The starting design is a 94-residue helical minibinder that rests its third and fourth helices, with adjoining loops, against a DUF4240 domain-containing protein from Colwelliaceae.

Target: MSKSNYLTPHEERFEYWLKDNMPYLSKLWDFTEARYEKELVDNFLGVCSSSEAIMCCFAIQVWTGGLNIEYEFNLFRAMRVLGDKEIKVIQKWVAEPWFC

Starting binder: HSEEELSEEARERIREALEEAIEEIRERADEDEEEVTERVLARAAERLREEGGEEAEVLARLFRRYQTLANLEPALEKIEEGRLDLDRYRRRAR

Predicted structure:
């Protein structure tokens, strides 16, 4: 059996949302296998900007239902560090929250 | 094709499989967690396929979603509390 239609509807929503708002993070997910690649995330977090790290952790929390304890998201740090474009992504999600 | 939602028996089998998997991974903490997790998942999925293919897929998706012991334990806790909806991890048939 082919795995080509592997994603659930929520995971499909996540893929569109990620690629629309944070396309630089899309390489960290394997959407064929419906998972983020922990090694790629760790490598990215080791070299990315503070803003990129914050958005990466935010995306992982949306993906994991807020239950991920490895890649923590801190709203107050986010508000201090992020620019307007990134803050608008978070604002939109907070206004109508959803998870995978 | 598939049921509209998981039965209570299916939910319990998935929860038990996850709990047993977590225990096995924890017991083998001196080994490479990624390798242990892969082997433990393969065995648990095989057991669940004997009961129903969708249950194995839900378990596999939980592992792919949370990936490490540190994240799987809170997920199990939420399942036990009835605060994580296993139906969200199903692939629905057309």
């Amino acid at each position: 059996m082919s795995k080509s239609n592997y994603l659930t509807p929520h995971e499909e929503r996540f893929e569109y949302w990620l690629k629309d708002n944070m396309p630089y993070l899309s390489k960290l997910w394997d959407f064929t296998e419906a998972r983020y690649e922990k090694e790629l995330v760790d490598n990215f977090l080791g070299v990315c900007s503070s803003s990129e790290a914050i958005m990466c952790c935010f995306a992982i929390q949306v993906w994991t239902g807020g239950l991920n304890i490895e890649y923590e998201f801190n709203l107050f740090r986010a508000m201090r560090v992020l620019g307007d474009k990134e803050i608008k992504v978070i604002q939109k999600w907070v206004a109508e929250p959803w998870f995978c | 094709h598939s049921e509209e939602e998981l039965s209570e028996e299916a939910r319990e089998r998935i929860r038990e499989a996850l709990e047993e998997a977590i225990e096995e991974i924890r017991e083998r903490a001196d080994e490479d967690e990624e390798e242990v997790t892969e082997r433990v998942l393969a065995r648990a999925a095989e057991r669940l396929r004997e009961e129903g293919g969708e249950e194995a897929e839900v378990l596999a998706r939980l592992f792919r979603r949370y990936q490490t012991l540190a994240n799987l334990e809170p997920a199990l806790e939420k399942i036990e509390e009835g605060r994580l909806d296993l139906d969200r991890y199903r692939r629905r048939a057309r």

The binder's R61, R64 and R65 span a patch containing target Y6, E11 and E33. Binder Y66 and K78 lie against target L67, while Q67 and N71 hydrogen-bond to the backbone of target loops. All structures and outcomes here are computed, and none has been checked by experiment.

## Round 1: Positions 57, 74 and 89

Together, E57->R, P74->K and Y89->W give a predicted loss. R57 gives up the glutamate's hydrogen bond and packing with target Y6. K74 reaches target L67 better than proline does, while W89, like tyrosine, only grazes the target. The lost Y6 contacts may matter, but no mutation is isolated. The starting design remains the baseline.

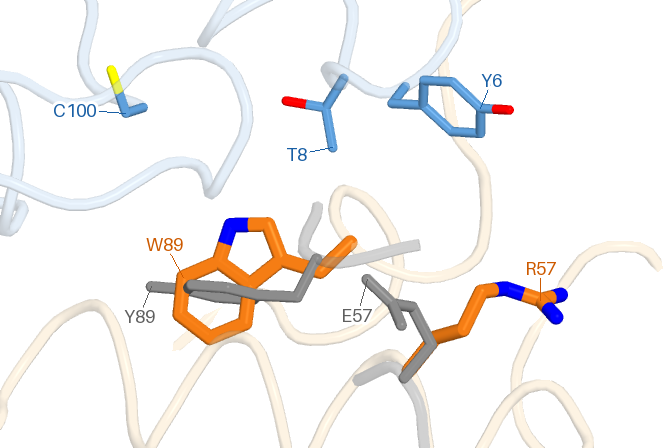
Y89->W and E57->R near target Y6, T8 and C100, with old side chains gray, new ones orange and target residues blue. These views use one predicted model apiece and draw its polar contacts as dashes; the discussion ignores those that don't recur across predictions.

## Round 2: Position 66

Y66->F is predicted to bind more tightly and becomes the baseline. Either ring sits against target T64 and L67, so this largely nonpolar spot may simply prefer a ring without a hydroxyl to desolvate. Elsewhere, binder R94 gains a salt bridge to target E12, and binder E57 loses its hydrogen bond to Y6.

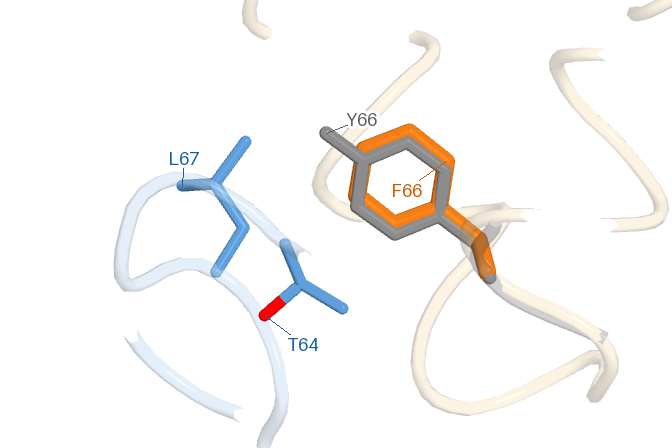
Y66->F beside target T64 and L67.

## Round 3: Positions 34, 57 and 61

Combining E34->R, E57->M and R61->K brings a large predicted loss and is not kept. R34 puts positive charge near target R35, and M57 makes no lasting contact. K61 retains the salt bridge to target E11 and the hydrogen bond to Y6's backbone, but loses arginine's bond to N5 and its packing against T8 and E11. Repulsion and poorer packing could both contribute.

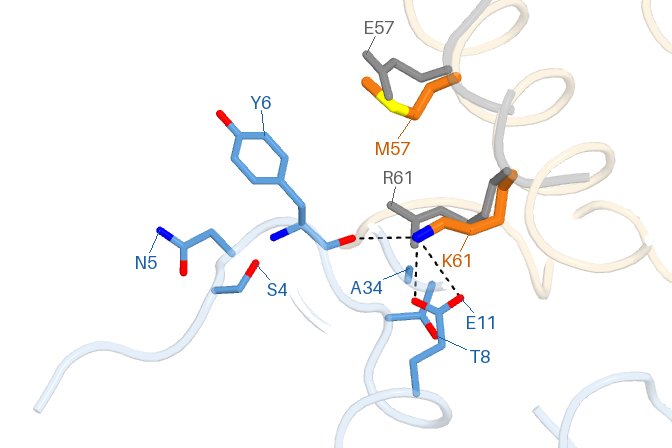
R61->K and E57->M with target S4, N5, Y6, T8, E11 and A34.

## Round 4: Position 61

Alone, R61->K is predicted to bind more weakly, so arginine stays. Lysine still pairs with target E11 and bonds to Y6's backbone, but N5 and T8 drop out of contact, and the binder's R94 salt bridge disappears. Charge alone seems insufficient: arginine's broad guanidinium group can engage more neighbours at once.

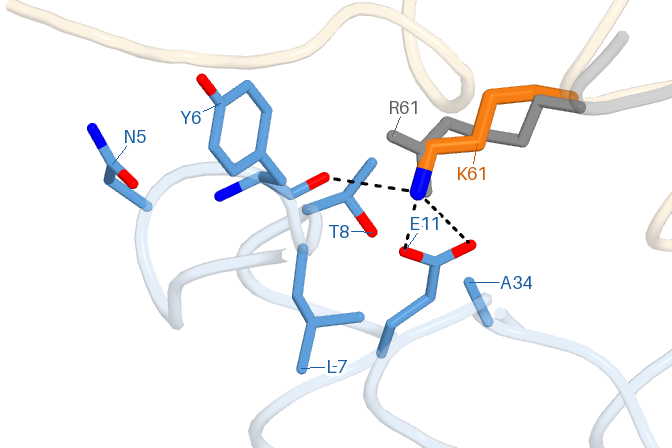
R61->K with target N5, Y6, L7, T8, E11 and A34.

## Round 5: Position 34

E34->N leaves predicted binding essentially unchanged and is not adopted. Neither side chain holds a contact with the target, which may be why removing the charge matters little.

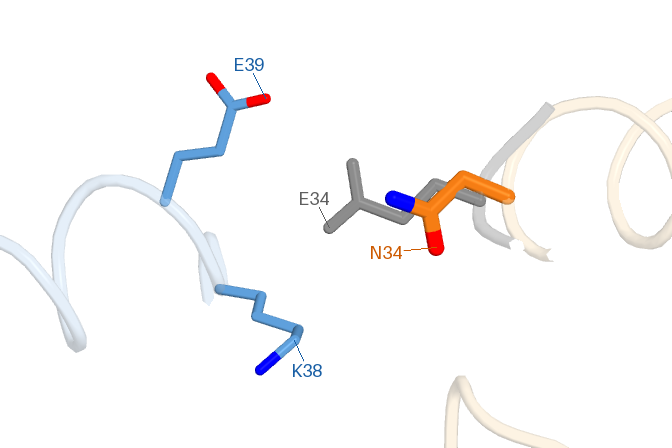
E34->N near target K38 and E39.

## Round 6: Positions 34 and 74

E34->K with P74->R yields a predicted gain, and both enter the baseline. Where proline only brushes target L67, arginine's long side chain lies across L67 and I69. K34 makes no stable contact in this model, and binder R94 loses its salt bridge. Covering more hydrophobic surface is a plausible explanation, though the mutations are not separated.

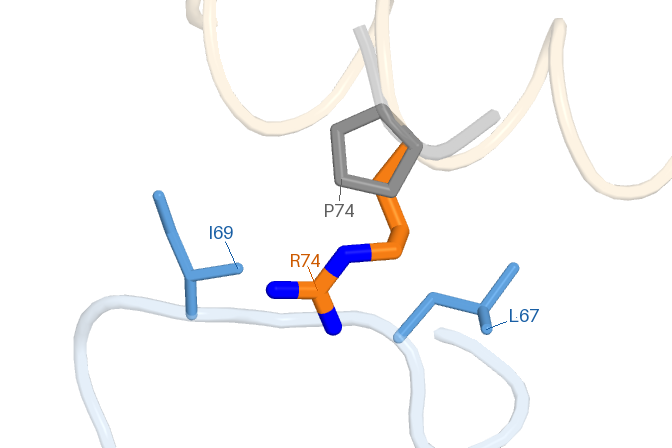
P74->R beside target L67 and I69.

## Round 7: Position 88

With R88->I, the binder is predicted to bind more weakly, and the baseline stands. Arginine rests against target H10 and hydrogen-bonds to the backbone of F99. Isoleucine, shorter and without a side-chain donor, merely skims T8 and C100. New packing between binder L84 and target L67 apparently cannot compensate.

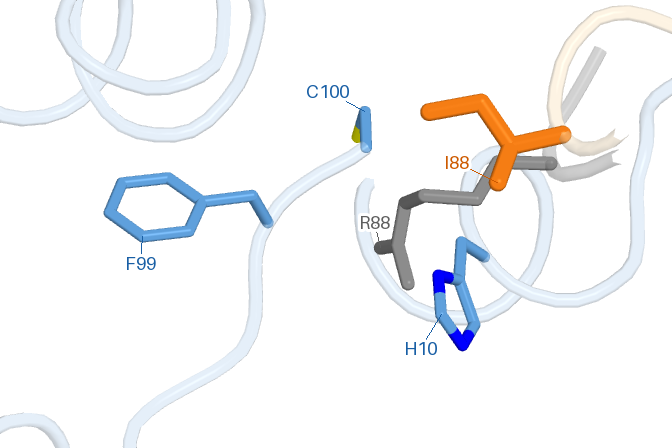
R88->I with target H10, F99 and C100.

## Round 8: Positions 66 and 78

F66->R and K78->V produce a large predicted loss and are discarded. R66 trades packing on target T64 for a hydrogen bond to its backbone, and both new residues still touch L67. Nearby, binder R65 loses contacts with target W63 and T64, and R74 leaves L67. A charge in place of the ring may unsettle this patch, though valine could share responsibility.

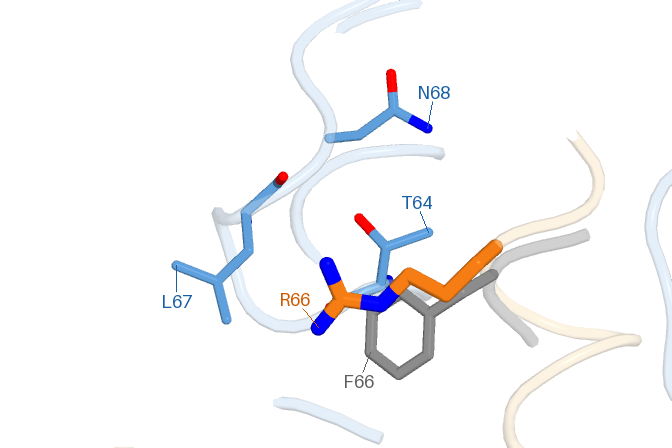
F66->R beside target T64, L67 and N68.

## Round 9: Position 66

F66->W is predicted to bind much more weakly, so phenylalanine remains. Tryptophan still meets target T64 and L67, but binder R65 stops packing against target E11, and R74 against L67. The larger ring probably crowds its neighbours out of position.

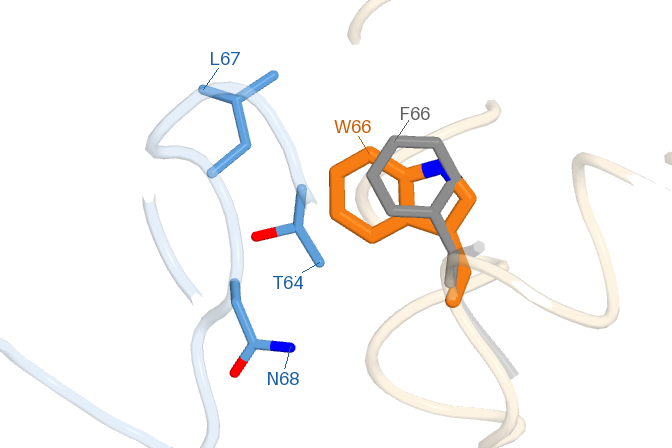
F66->W beside target T64, L67 and N68.

## Round 10: Positions 57, 74 and 88

The combination E57->L, R74->K and R88->I incurs a large predicted loss and is dropped. I88 again forfeits target H10 and F99, while K74 keeps L67 but misses I69. Position 57 is out of steady contact before and after. The loss exceeds that of R88->I alone, suggesting an added cost from one or both of the other mutations.

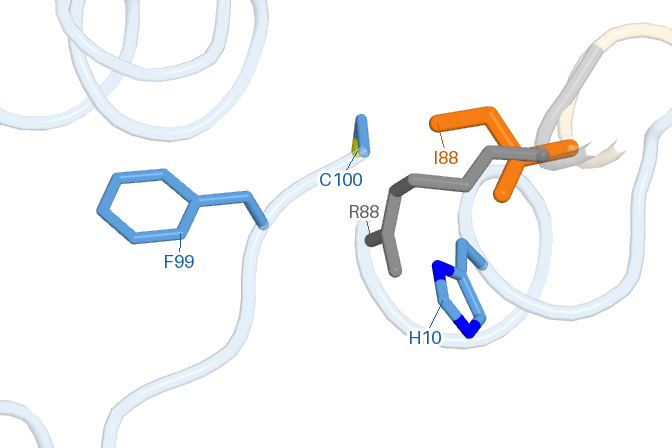
R88->I with target H10, F99 and C100.

## Round 11: Positions 61 and 89

A predicted loss follows R61->L with Y89->F, leaving the baseline as it is. Leucine lies against target E11 but cannot supply the salt bridge or the hydrogen bond to Y6's backbone, and it loses T8. Position 89 remains peripheral, and binder L84 gains contact with target L67. The missing polar interactions are the likeliest cause.

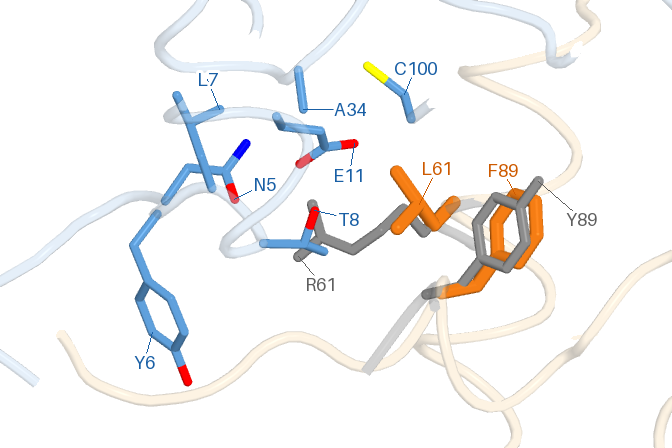
R61->L and Y89->F with target N5, Y6, L7, T8, E11, A34 and C100.

## Round 12: Positions 64, 67 and 84

R64->W, Q67->L and L84->Y together are predicted to bind far more weakly and are rejected. The variant has no reliable placement, so its contacts are unknown. In the baseline, binder R64 and Q67 hydrogen-bond to the backbone of target E33 and Y36, while L84 only brushes target L67. Hydrophobic replacements may leave those backbone groups without partners.

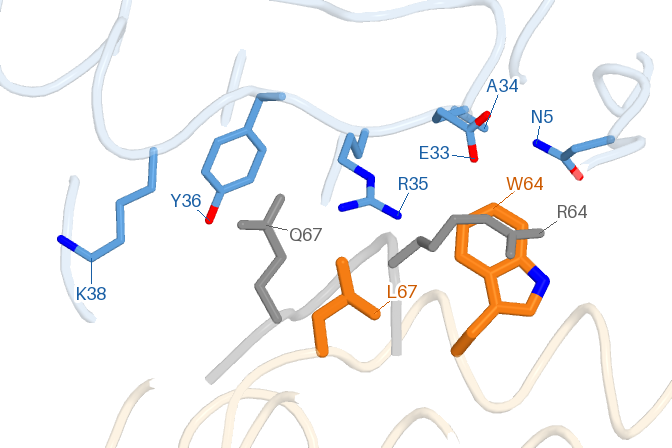
R64->W and Q67->L, overlaid on the earlier design's pose, with target N5, E33, A34, R35, Y36 and K38.

## Round 13: Positions 70, 78 and 90

For A70->T, K78->L and R90->K, the result is a large predicted loss, and none is retained. The model cannot settle on a bound arrangement. Beforehand, A70 sits against target I69, K78 against L67, and R90 just reaches T8. Branched threonine might not fit alanine's space, but the contacts do not establish a cause.

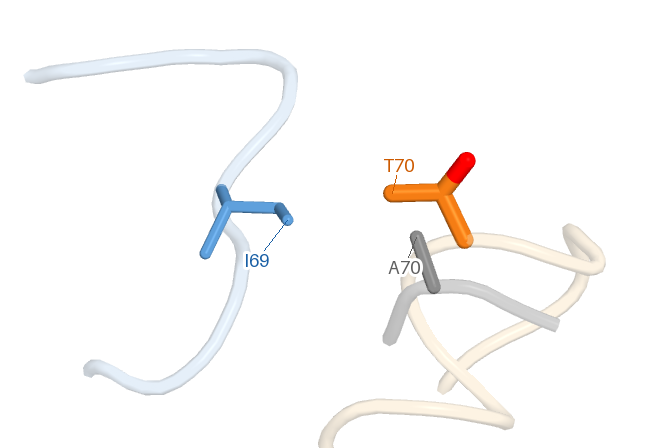
A70->T beside target I69.

## Round 14: Positions 70 and 71

A70->Y plus N71->H is predicted to bind much more weakly and is set aside. Again, no dependable pose emerges. In the baseline, A70 touches target I69, while N71 rests on N68 and hydrogen-bonds to I69's backbone. Rings may be too bulky for this close approach.

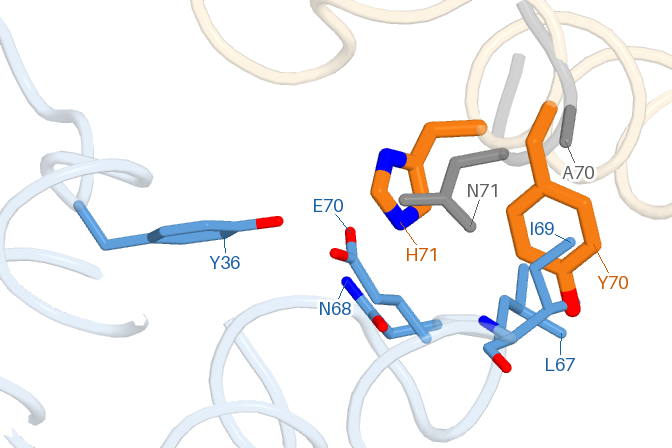
N71->H and A70->Y, overlaid on the earlier design's pose, with target Y36, L67, N68, I69 and E70.

## Round 15: Positions 41, 54 and 84

L41->M, E54->D and L84->F deliver a predicted gain and are carried forward. Phenylalanine packs against target L67, which leucine only grazes, while positions 41 and 54 make no lasting target contact either way. Fuller burial of L67 is the visible explanation, although indirect effects of the other mutations remain possible.

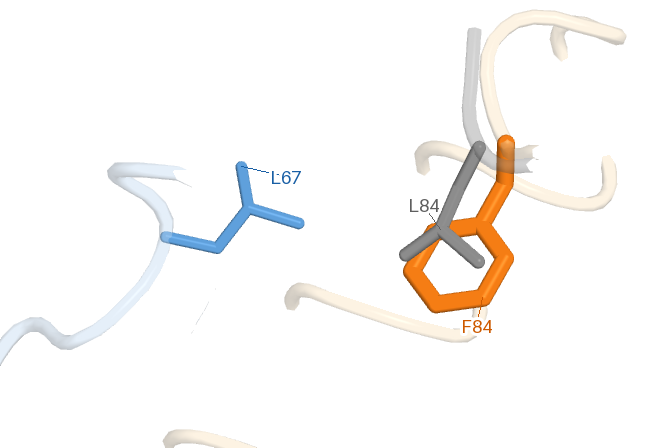
L84->F beside target L67.

## Round 16: Position 65

R65->K causes a large predicted loss, and arginine is retained. Lysine preserves the salt bridge to target E11 and the hydrogen bond to W63's backbone, but no longer packs against E11 or C100. Binder R61 also loses its packing on T8 and E11. Arginine's shape thus seems to support its neighbour as well.

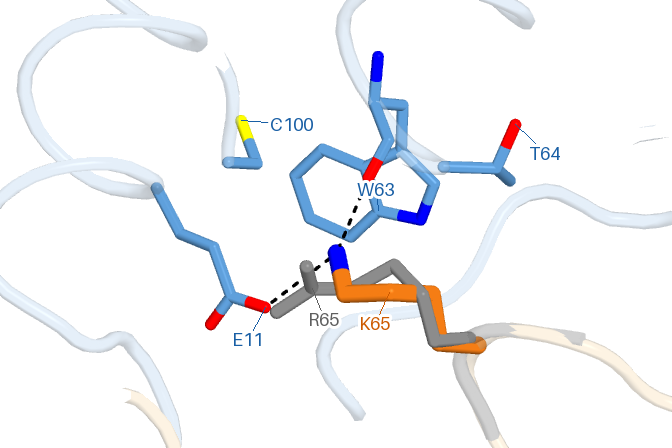
R65->K with target E11, W63, T64 and C100.

## What the target favors

The best design comes from round 15 and is predicted to bind far more tightly than the start. It carries E34->K, L41->M, E54->D, Y66->F, P74->R and L84->F.

Final binder: HSEEELSEEARERIREALEEAIEEIRERADEDEKEVTERVMARAAERLREEGGDEAEVLARLFRRFQTLANLERALEKIEEGRFDLDRYRRRAR

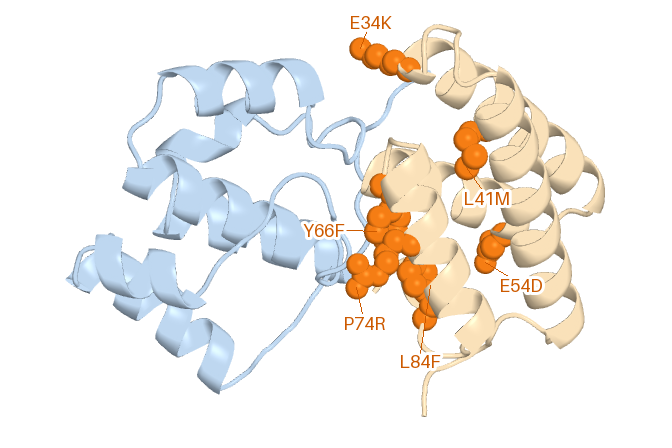
The final complex, with the target pale blue, the binder pale orange and side chains that differ from the start shown as orange spheres.

Its interface is modelled with confidence and includes a salt bridge from binder K34 to target E39, not seen when that lysine first appears.

The predictions favor arginine at binder positions 61 and 65, around target E11, where lysine keeps the charge but loses packing. They also favor arginine over isoleucine at 88, reaching target H10 and the C-terminal backbone.

Around target L67 and I69, they favor close hydrophobic cover from binder F66, R74, K78 and F84. Position 66 is the clearest case, with phenylalanine preferred to both tyrosine and tryptophan. Evidence for the others comes from combined mutations.

More tentatively, they favor keeping the binder's hydrogen-bonding R64, Q67 and N71 and a small residue at 70. The changes to avoid are swapping interface arginines for lysine, stripping polar partners from the target's backbone, and adding bulk where the fit is already close.